A tryptophan on an exposed strand, flanked by hydrophobic and acidic side chains, marked the site addressed on small ribosomal subunit protein bS6. An 87-residue minibinder was varied against this site, each variant being built on the best design so far. All structures and effects on binding described here were computed, and none has been tested by experiment.

Target sequence: MYIIRPDIDKAEYEQVTARYEQAIKENGGNVKEVDEWGTRPFAYEIDHYDKGYYVLMTFTLDTTKLPALEERFKLDERVLRHQVVRLEEQASVPSQAAAA

Starting binder sequence: GPPLARTEKEAYDRLPPRVRAAVKARVKNLDDEPALQIAIYQVAKEFARRGEITRSPPYEAEDGILAFTVYDKDGKEIVEVPLQPPL

Predicted complex (target, then binder):
Amino acid sequence: MYIIRPDIDKAEYEQVTARYEQAIKENGGNVKEVDEWGTRPFAYEIDHYDKGYYVLMTFTLDTTKLPALEERFKLDERVLRHQVVRLEEQASVPSQAAAA
Amino acid sequence: GPPLARTEKEAYDRLPPRVRAAVKARVKNLDDEPALQIAIYQVAKEFARRGEITRSPPYEAEDGILAFTVYDKDGKEIVEVPLQPPL
């Protein structure tokens, strides 16, 4: 997940999301989904902002490429926060998916 | 409706058994709150796509806390799940 500054326009949000989709693809990964939650308030200020534009990007990437991706997020002045969480690969959904 | 869960683990415990099992399969450890939060969100979306549950998109709950709600297939509210920003 990453959070973009609330004070940029829609075209610039698209530039940011496109940049990180391309970064995944250039590193041999796959972007599964880009789920834009939009501008949402924070319970507390983050970097002097009380809101931010939330993007949940789901992707595959070689773990050896992850430090470079995180450094790009860290250096991007448009990104307030980022967090990469690893989910386990798609185990069969218990009982329901296995029945198919 | 159901009260807002205060933690990702509390939200996890309130999920239907099949949803809970799918969430557990997505995380190494239920104590990894950021991973658990995202796993709950993604699994709820997958189950909603299959028509087994319904979920809301993210919204601002009381006190400015970001959340989403999980409903059963009959539209009954099950749990309101908090969504915390990365630190």

In the starting model, binder helix 3 lay across the target's strands, while binder Tyr41, Pro58, Leu66 and Leu83 surrounded target Trp37. Below, residues belong to the binder unless assigned to the target.

The swaps p.Pro34Gly and p.Tyr41Trp were tried together; predicted binding dropped. In helix 3, Pro34 had rested against target Gln83, and Tyr41 had hydrogen-bonded to target Asp35 and Trp37 while touching target Leu56. The variant could not be placed reliably. Glycine may have loosened the helix, and tryptophan lacks the tyrosine hydroxyl, but the two effects were not separated.

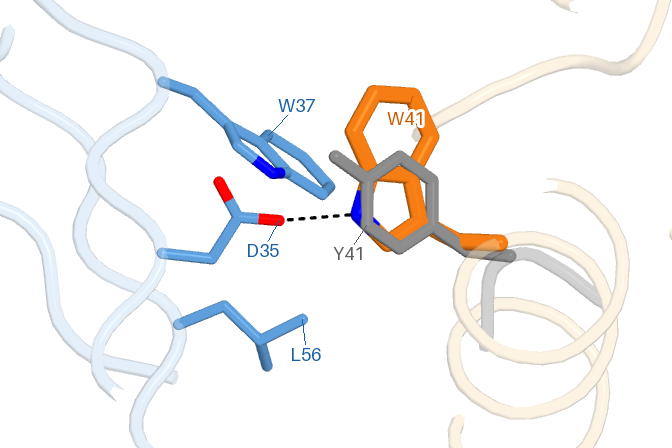
The p.Tyr41Trp swap beside target Asp35, Trp37 and Leu56, with the old side chain gray, the new one orange and target residues blue. Each close-up shows one of several predicted models, with close polar atoms joined by dashes; the text follows the consensus of the predictions, so the two can differ.

When p.Pro34Thr was introduced alone, modelled binding declined. No dependable pose remained, suggesting that the rigid proline ring mattered, either by fitting against target Gln83 or by shaping the start of helix 3.

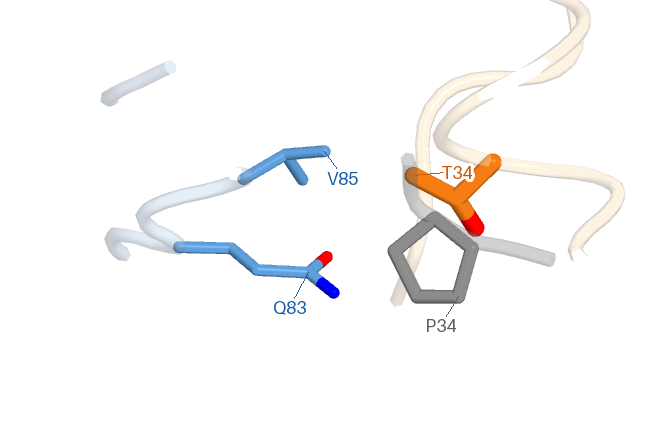
The p.Pro34Thr swap with target Gln83 and Val85.

The p.Leu66Tyr change, in strand 2, seemed to hurt predicted binding. Leucine had nestled among target Trp37, Arg40 and Tyr54, whereas tyrosine met target Arg40 and Pro41. The binder shifted, gaining contacts through Tyr41 and its tail, but Ile38 left target Val85 and Pro58 lost its hold on target Trp37 and Arg40. The larger ring probably did not fit the space leucine had filled.

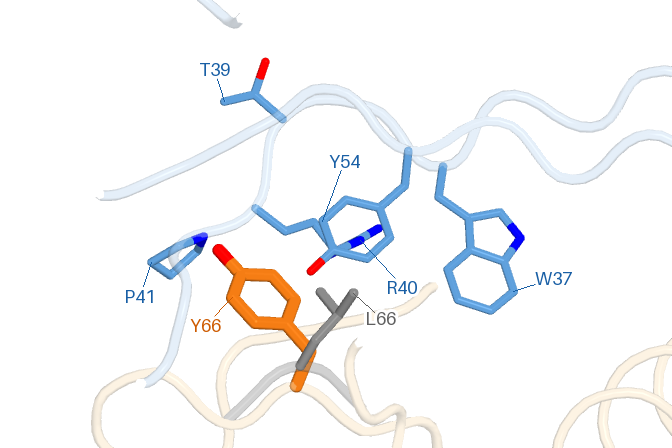
The p.Leu66Tyr swap with target Trp37, Arg40, Pro41 and Tyr54.

A variant carried p.Leu87Gln at the binder's C-terminus; computed affinity increased, and the swap was kept. Both side chains only grazed target Arg81, so the contacts did not explain the gain. A polar amide may simply have suited an exposed chain end better.

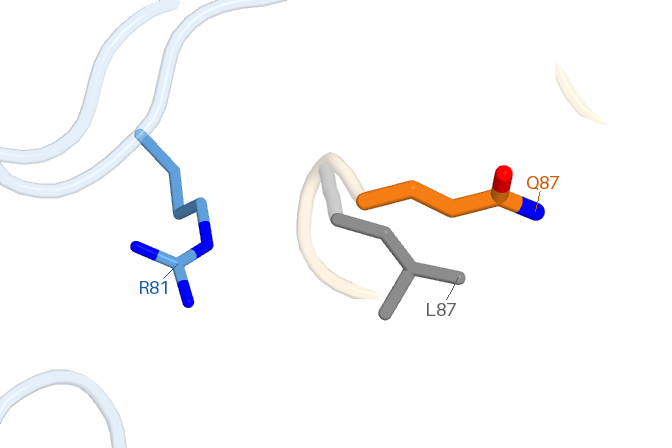
The p.Leu87Gln swap with target Arg81.

It seemed that p.Pro86Met, placed in the best design so far, was unfavorable to predicted binding. This tail proline had lain against target Met1, Ile3, Arg81, His82 and Gln83. Methionine kept those partners and added target Tyr2, yet Pro34, Ile38 and Pro85 each lost packing elsewhere. A longer, more flexible residue may have unsettled the surrounding interface.

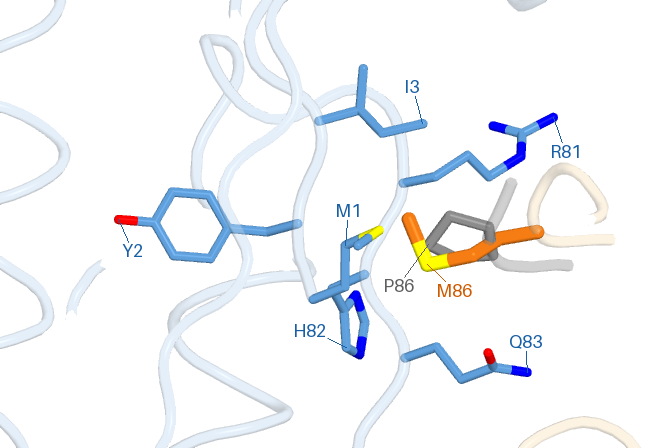
The p.Pro86Met swap with target Met1, Tyr2, Ile3, Arg81, His82 and Gln83.

Applied together, p.Arg26Lys, p.Tyr41Thr, p.Lys45Gln and p.Arg49Val strongly disfavored modelled binding. No reliable pose emerged. Arg26, in helix 2, had shared a backbone hydrogen bond with target Glu88. In helix 3, Lys45 had formed salt bridges with target Glu33 and Asp35, and Arg49 with target Glu33. Removing both charges along with the Tyr41 ring plausibly left this acidic patch poorly matched, although no single swap could be blamed.

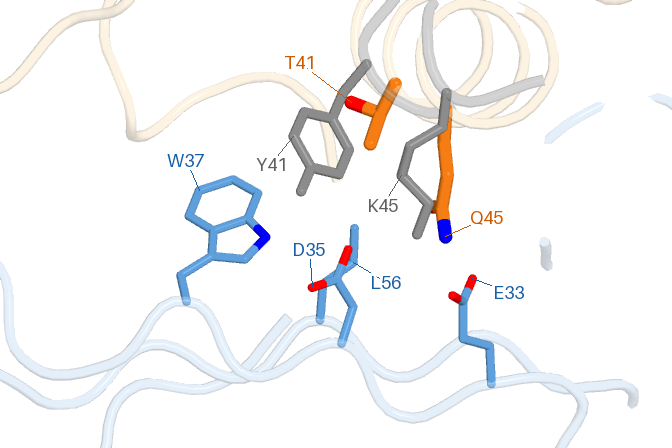
The p.Tyr41Thr and p.Lys45Gln swaps, laid onto the earlier design's pose, with target Glu33, Asp35, Trp37 and Leu56.

The swaps p.Ile38Leu, p.Tyr41Leu, p.Pro85Trp and p.Gln87Glu were tried together; predicted binding dropped sharply. Ile38 had covered target Leu56 and Val85, Pro85 had leaned on target Ile46 and Tyr54, and Gln87 had been peripheral. With the variant's placement uncertain, the cause could only be inferred: leucine could not supply the hydrogen bonds of Tyr41, and tryptophan may have crowded the tail.

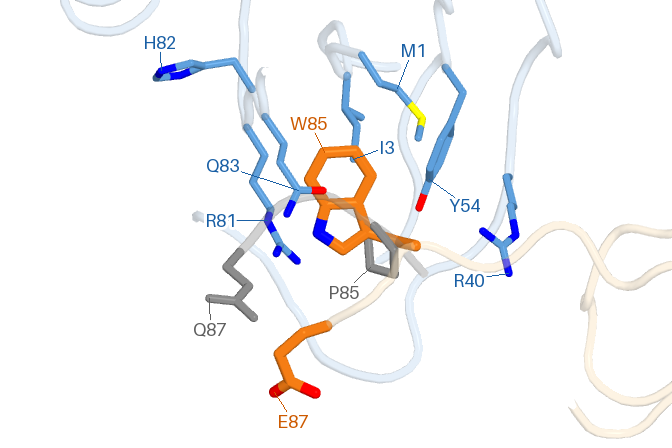
The p.Pro85Trp and p.Gln87Glu swaps with target residues including Ile3, Arg40, Tyr54 and Arg81.

When p.Ala35Val was introduced into helix 3, modelled binding held steady. Alanine had skimmed target Val85, Arg86 and Leu87. Valine made firmer contact with target Val85, while Arg26 drew away from target Gln90. The added hydrophobic contact brought no evident net benefit, and the swap was not kept.

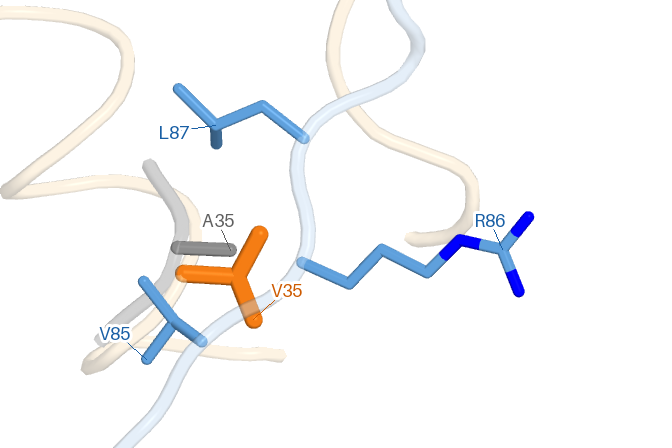
The p.Ala35Val swap with target Val85, Arg86 and Leu87.

The paired p.Ala22Val and p.Ala67Gly changes seemed to help predicted binding, and both were carried forward. Neither position, in helix 2 and strand 2 respectively, touched the target consistently before or after. However, Gly64 gained a backbone hydrogen bond with target Ala43, while Lys45 lost its bridge to target Asp35 and Arg26 its contact with target Gln90. The benefit was probably indirect, perhaps a small adjustment of the fold, and could not be assigned to either swap.

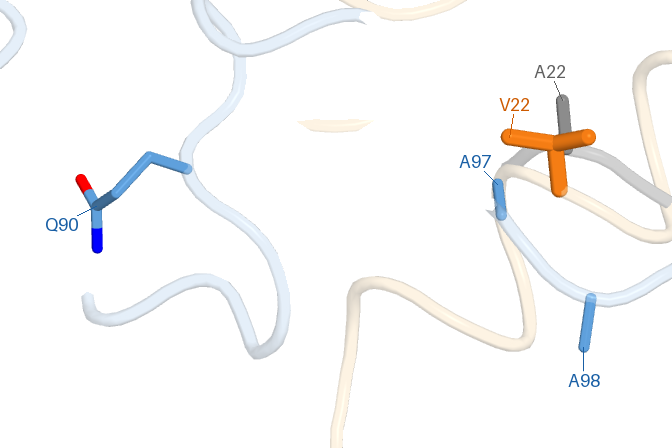
The p.Ala22Val swap with target Gln90, Ala97 and Ala98.

A variant carried p.Arg26Lys alone; computed affinity roughly matched the best design so far, which was retained. The hydrogen bond to target Glu88 survived, as expected for a bond between backbones. Lys45 regained target Asp35 and Arg50 bonded to the backbone of target Val93, without net gain. This suggested that the other swaps had driven the earlier decline involving p.Arg26Lys.

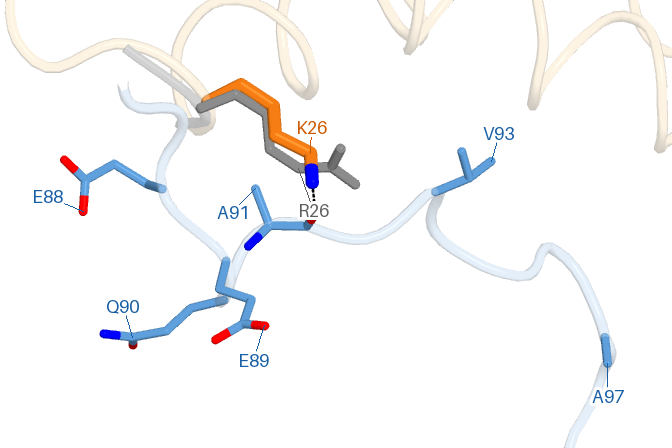
The p.Arg26Lys swap with target residues including Glu88, Gln90, Ala91 and Val93.

It seemed that p.Ala25Tyr, p.Arg26Tyr, p.Lys28Tyr and p.Gln87Val, combined, were highly unfavorable to predicted binding. Tyr25 reached target Glu89 and Pro94, and Tyr26 added target Leu87 and Val93 while keeping the backbone bond. Tyr28 only brushed target Glu88, where lysine had packed, and Val87 remained marginal. The contacts did not explain so large a fall, though losing two positive charges near target glutamates may have contributed.

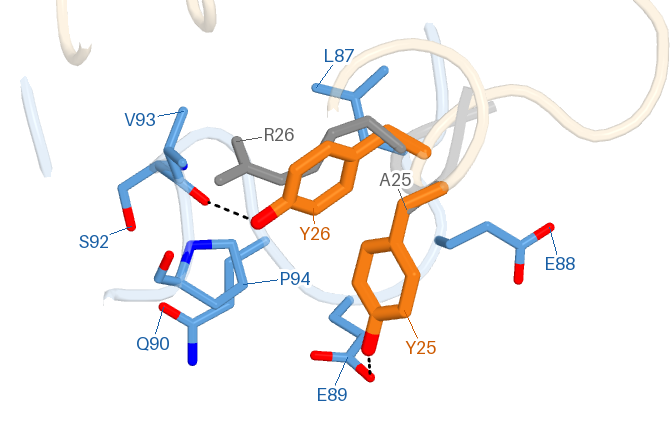
The p.Arg26Tyr and p.Ala25Tyr swaps with target residues including Leu87, Glu88, Glu89, Val93 and Pro94.

Applied to the best design so far, p.Ala21Val, p.Arg26Leu, p.Gln42Phe and p.Tyr59Glu strongly disfavored modelled binding. The complex had no trustworthy arrangement. Ala21 had lacked a stable partner and Tyr59 had scarcely met target Arg40, whereas Gln42 had hydrogen-bonded to target Thr58. A phenyl ring there may have been too bulky, but losing the Arg26 charge or disturbing the fold could also have mattered.

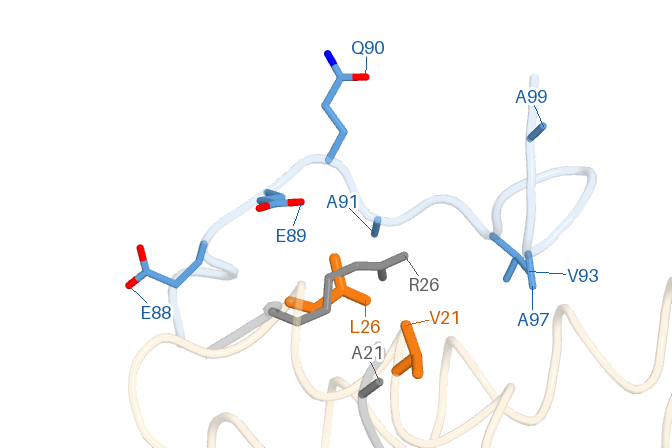
The p.Arg26Leu and p.Ala21Val swaps with target residues including Glu88, Gln90, Val93 and Ala97.

The swaps p.Ala21Val, p.Ala35Tyr, p.Gln42Tyr and p.Pro86Leu were tried together; predicted binding dropped steeply. No pose could be assigned with confidence. Two large rings on helix 3, facing target Val85 and Thr58, may have held the helix off the strands, and the tail had also lost its well-packed proline. Their separate contributions remained unknown.

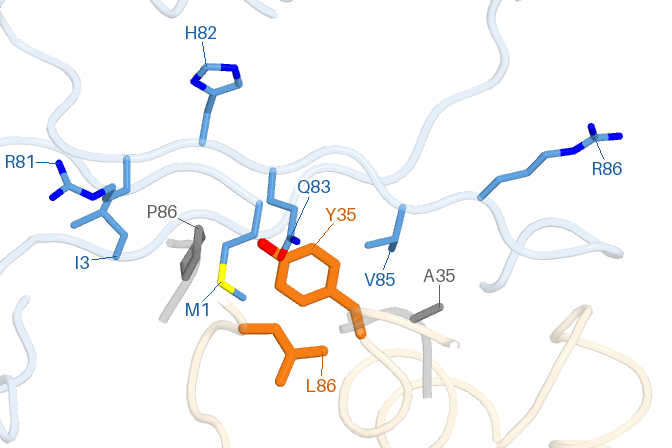
The p.Pro86Leu and p.Ala35Tyr swaps, laid onto the earlier design's pose, with target residues including Ile3, His82, Gln83 and Val85.

When p.Tyr41Leu, p.Lys45Arg, p.Leu66Ala and p.Leu83Glu were introduced, modelled binding declined greatly. The binder found no convincing position. Tyr41 and Leu83 had flanked target Trp37, Leu66 had rested on target Arg40 and Tyr54, and Lys45 had paired with target Glu33. Arginine preserved the charge, so thinning the hydrophobic cover and putting a carboxylate beside the tryptophan seemed the likelier, though unproven, causes.

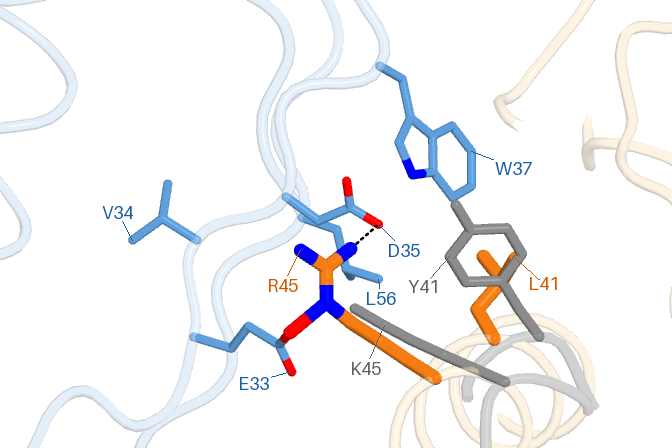
The p.Tyr41Leu and p.Lys45Arg swaps with target Glu33, Asp35, Trp37 and Leu56.

A variant carried p.Gln42Leu, p.Glu52Leu, p.Pro57Lys and p.Ile65Val; computed affinity increased, and all four were kept. Position 42 exchanged its hydrogen bond to target Thr58 for packing against target Leu56. In a loop, Leu52 met target Pro94, where glutamate had made no lasting contact. Positions 57 and 65 stayed uninvolved. Tyr41 and Lys45 also renewed contacts with target Asp35, and Arg50 bonded to the backbone of target Val93. The leucines plausibly buried nonpolar surface without aromatic bulk, although neither was tested alone.

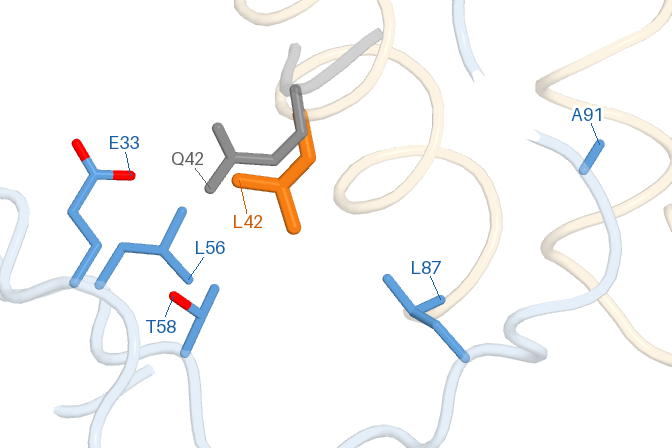
The p.Gln42Leu swap with target Glu33, Leu56, Thr58, Leu87 and Ala91.

It seemed that p.Asp31Lys and p.Glu60Ala, placed in the best design so far, were unfavorable to predicted binding. Loop position 31 had no regular partner in either form, and Ala60, in strand 1, still touched target Pro41. Leu66 gained target Trp37, but Gly64 lost its backbone bond with target Ala43, which may have outweighed that gain.

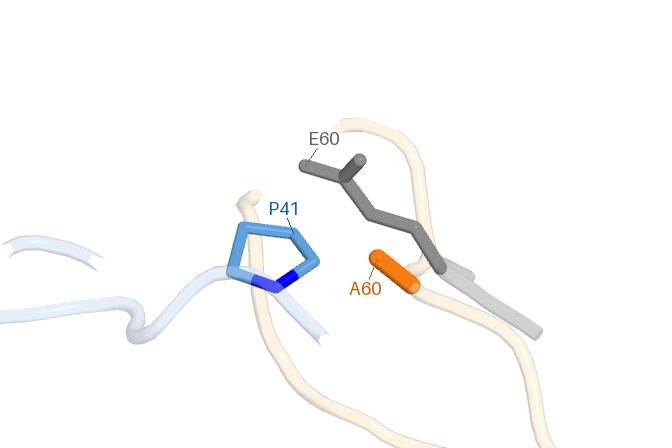
The p.Glu60Ala swap with target Pro41.

Applied to the binder's tail, p.Gln84Val disfavored modelled binding. Neither residue made persistent contact with the target, so the interface offered no explanation. A branched valine might have altered the backbone leading into Pro85 and Pro86.

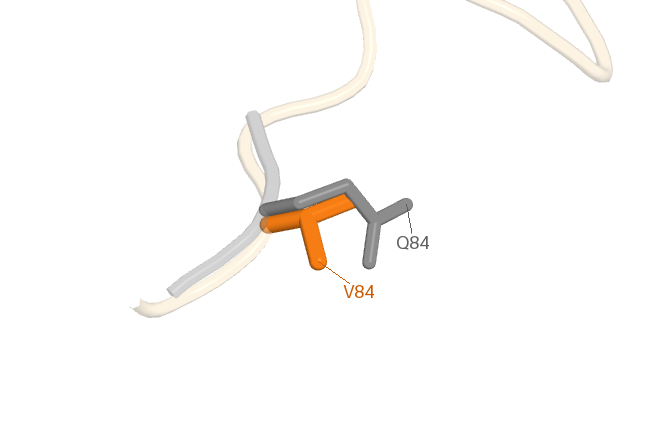
The p.Gln84Val swap, with no target residue close enough to be drawn.

The loop swap p.Asp63Gly was tried; predicted binding dropped. Aspartate had lightly touched target Ala43, and glycine lost that contact. Once again Leu66 gained target Trp37 while Gly64 lost its bond with target Ala43. Consecutive glycines may have left the loop too mobile to hold that bond.

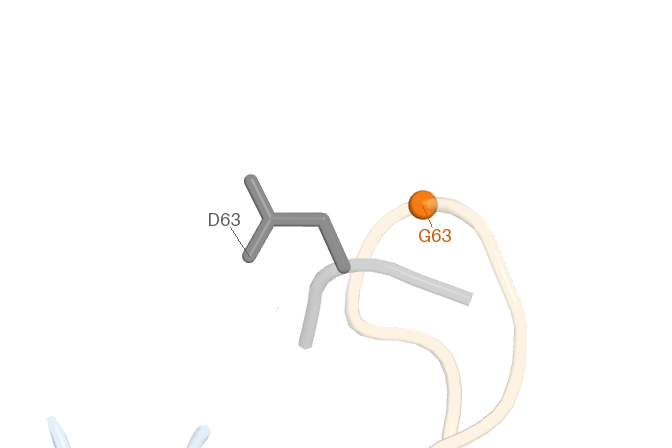
The p.Asp63Gly swap, with no target residue near enough to be shown.

The best design overall carried p.Ala22Val, p.Gln42Leu, p.Glu52Leu, p.Pro57Lys, p.Ile65Val, p.Ala67Gly and p.Leu87Gln. It was predicted to bind far better than the starting design, and its interface was modelled with confidence.

Final binder sequence: GPPLARTEKEAYDRLPPRVRAVVKARVKNLDDEPALQIAIYLVAKEFARRGLITRSKPYEAEDGVLGFTVYDKDGKEIVEVPLQPPQ

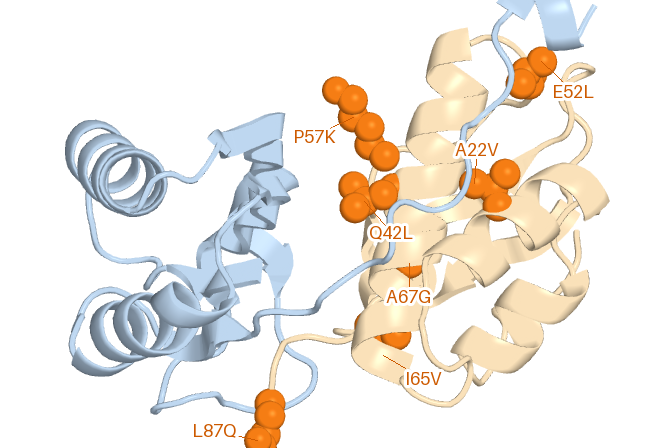
The whole final complex, with the target pale blue, the binder pale orange and side chains that differ from the start as orange spheres.

Taken together, the predictions favored a binder that enclosed target Trp37 with Tyr41, Pro58 and Leu83, the tyrosine supplying both a ring and hydrogen bonds. They favored medium-sized aliphatic residues at positions 38 and 42 over target Leu56, leucine at 66 against target Arg40 and Tyr54, and positive charges at 45 and 49 facing the acidic patch of target Glu33 and Asp35. Compact, rigid prolines suited positions 34, 85 and 86. Single swaps supported the preferences at 34, 66 and 86; the others rested on contacts and combined swaps.

At the margins, the favored design had a polar residue at 87, Phe47 and Leu52 against target Pro94, and backbone hydrogen bonds from Gly64 to target Ala43 and from position 26, where arginine or lysine served, to target Glu88. The predictions went against variants that added aromatic bulk, replaced Tyr41, stripped positive charge near the target's acidic residues, or gave up the Gly64 backbone bond, even when new contacts appeared in exchange.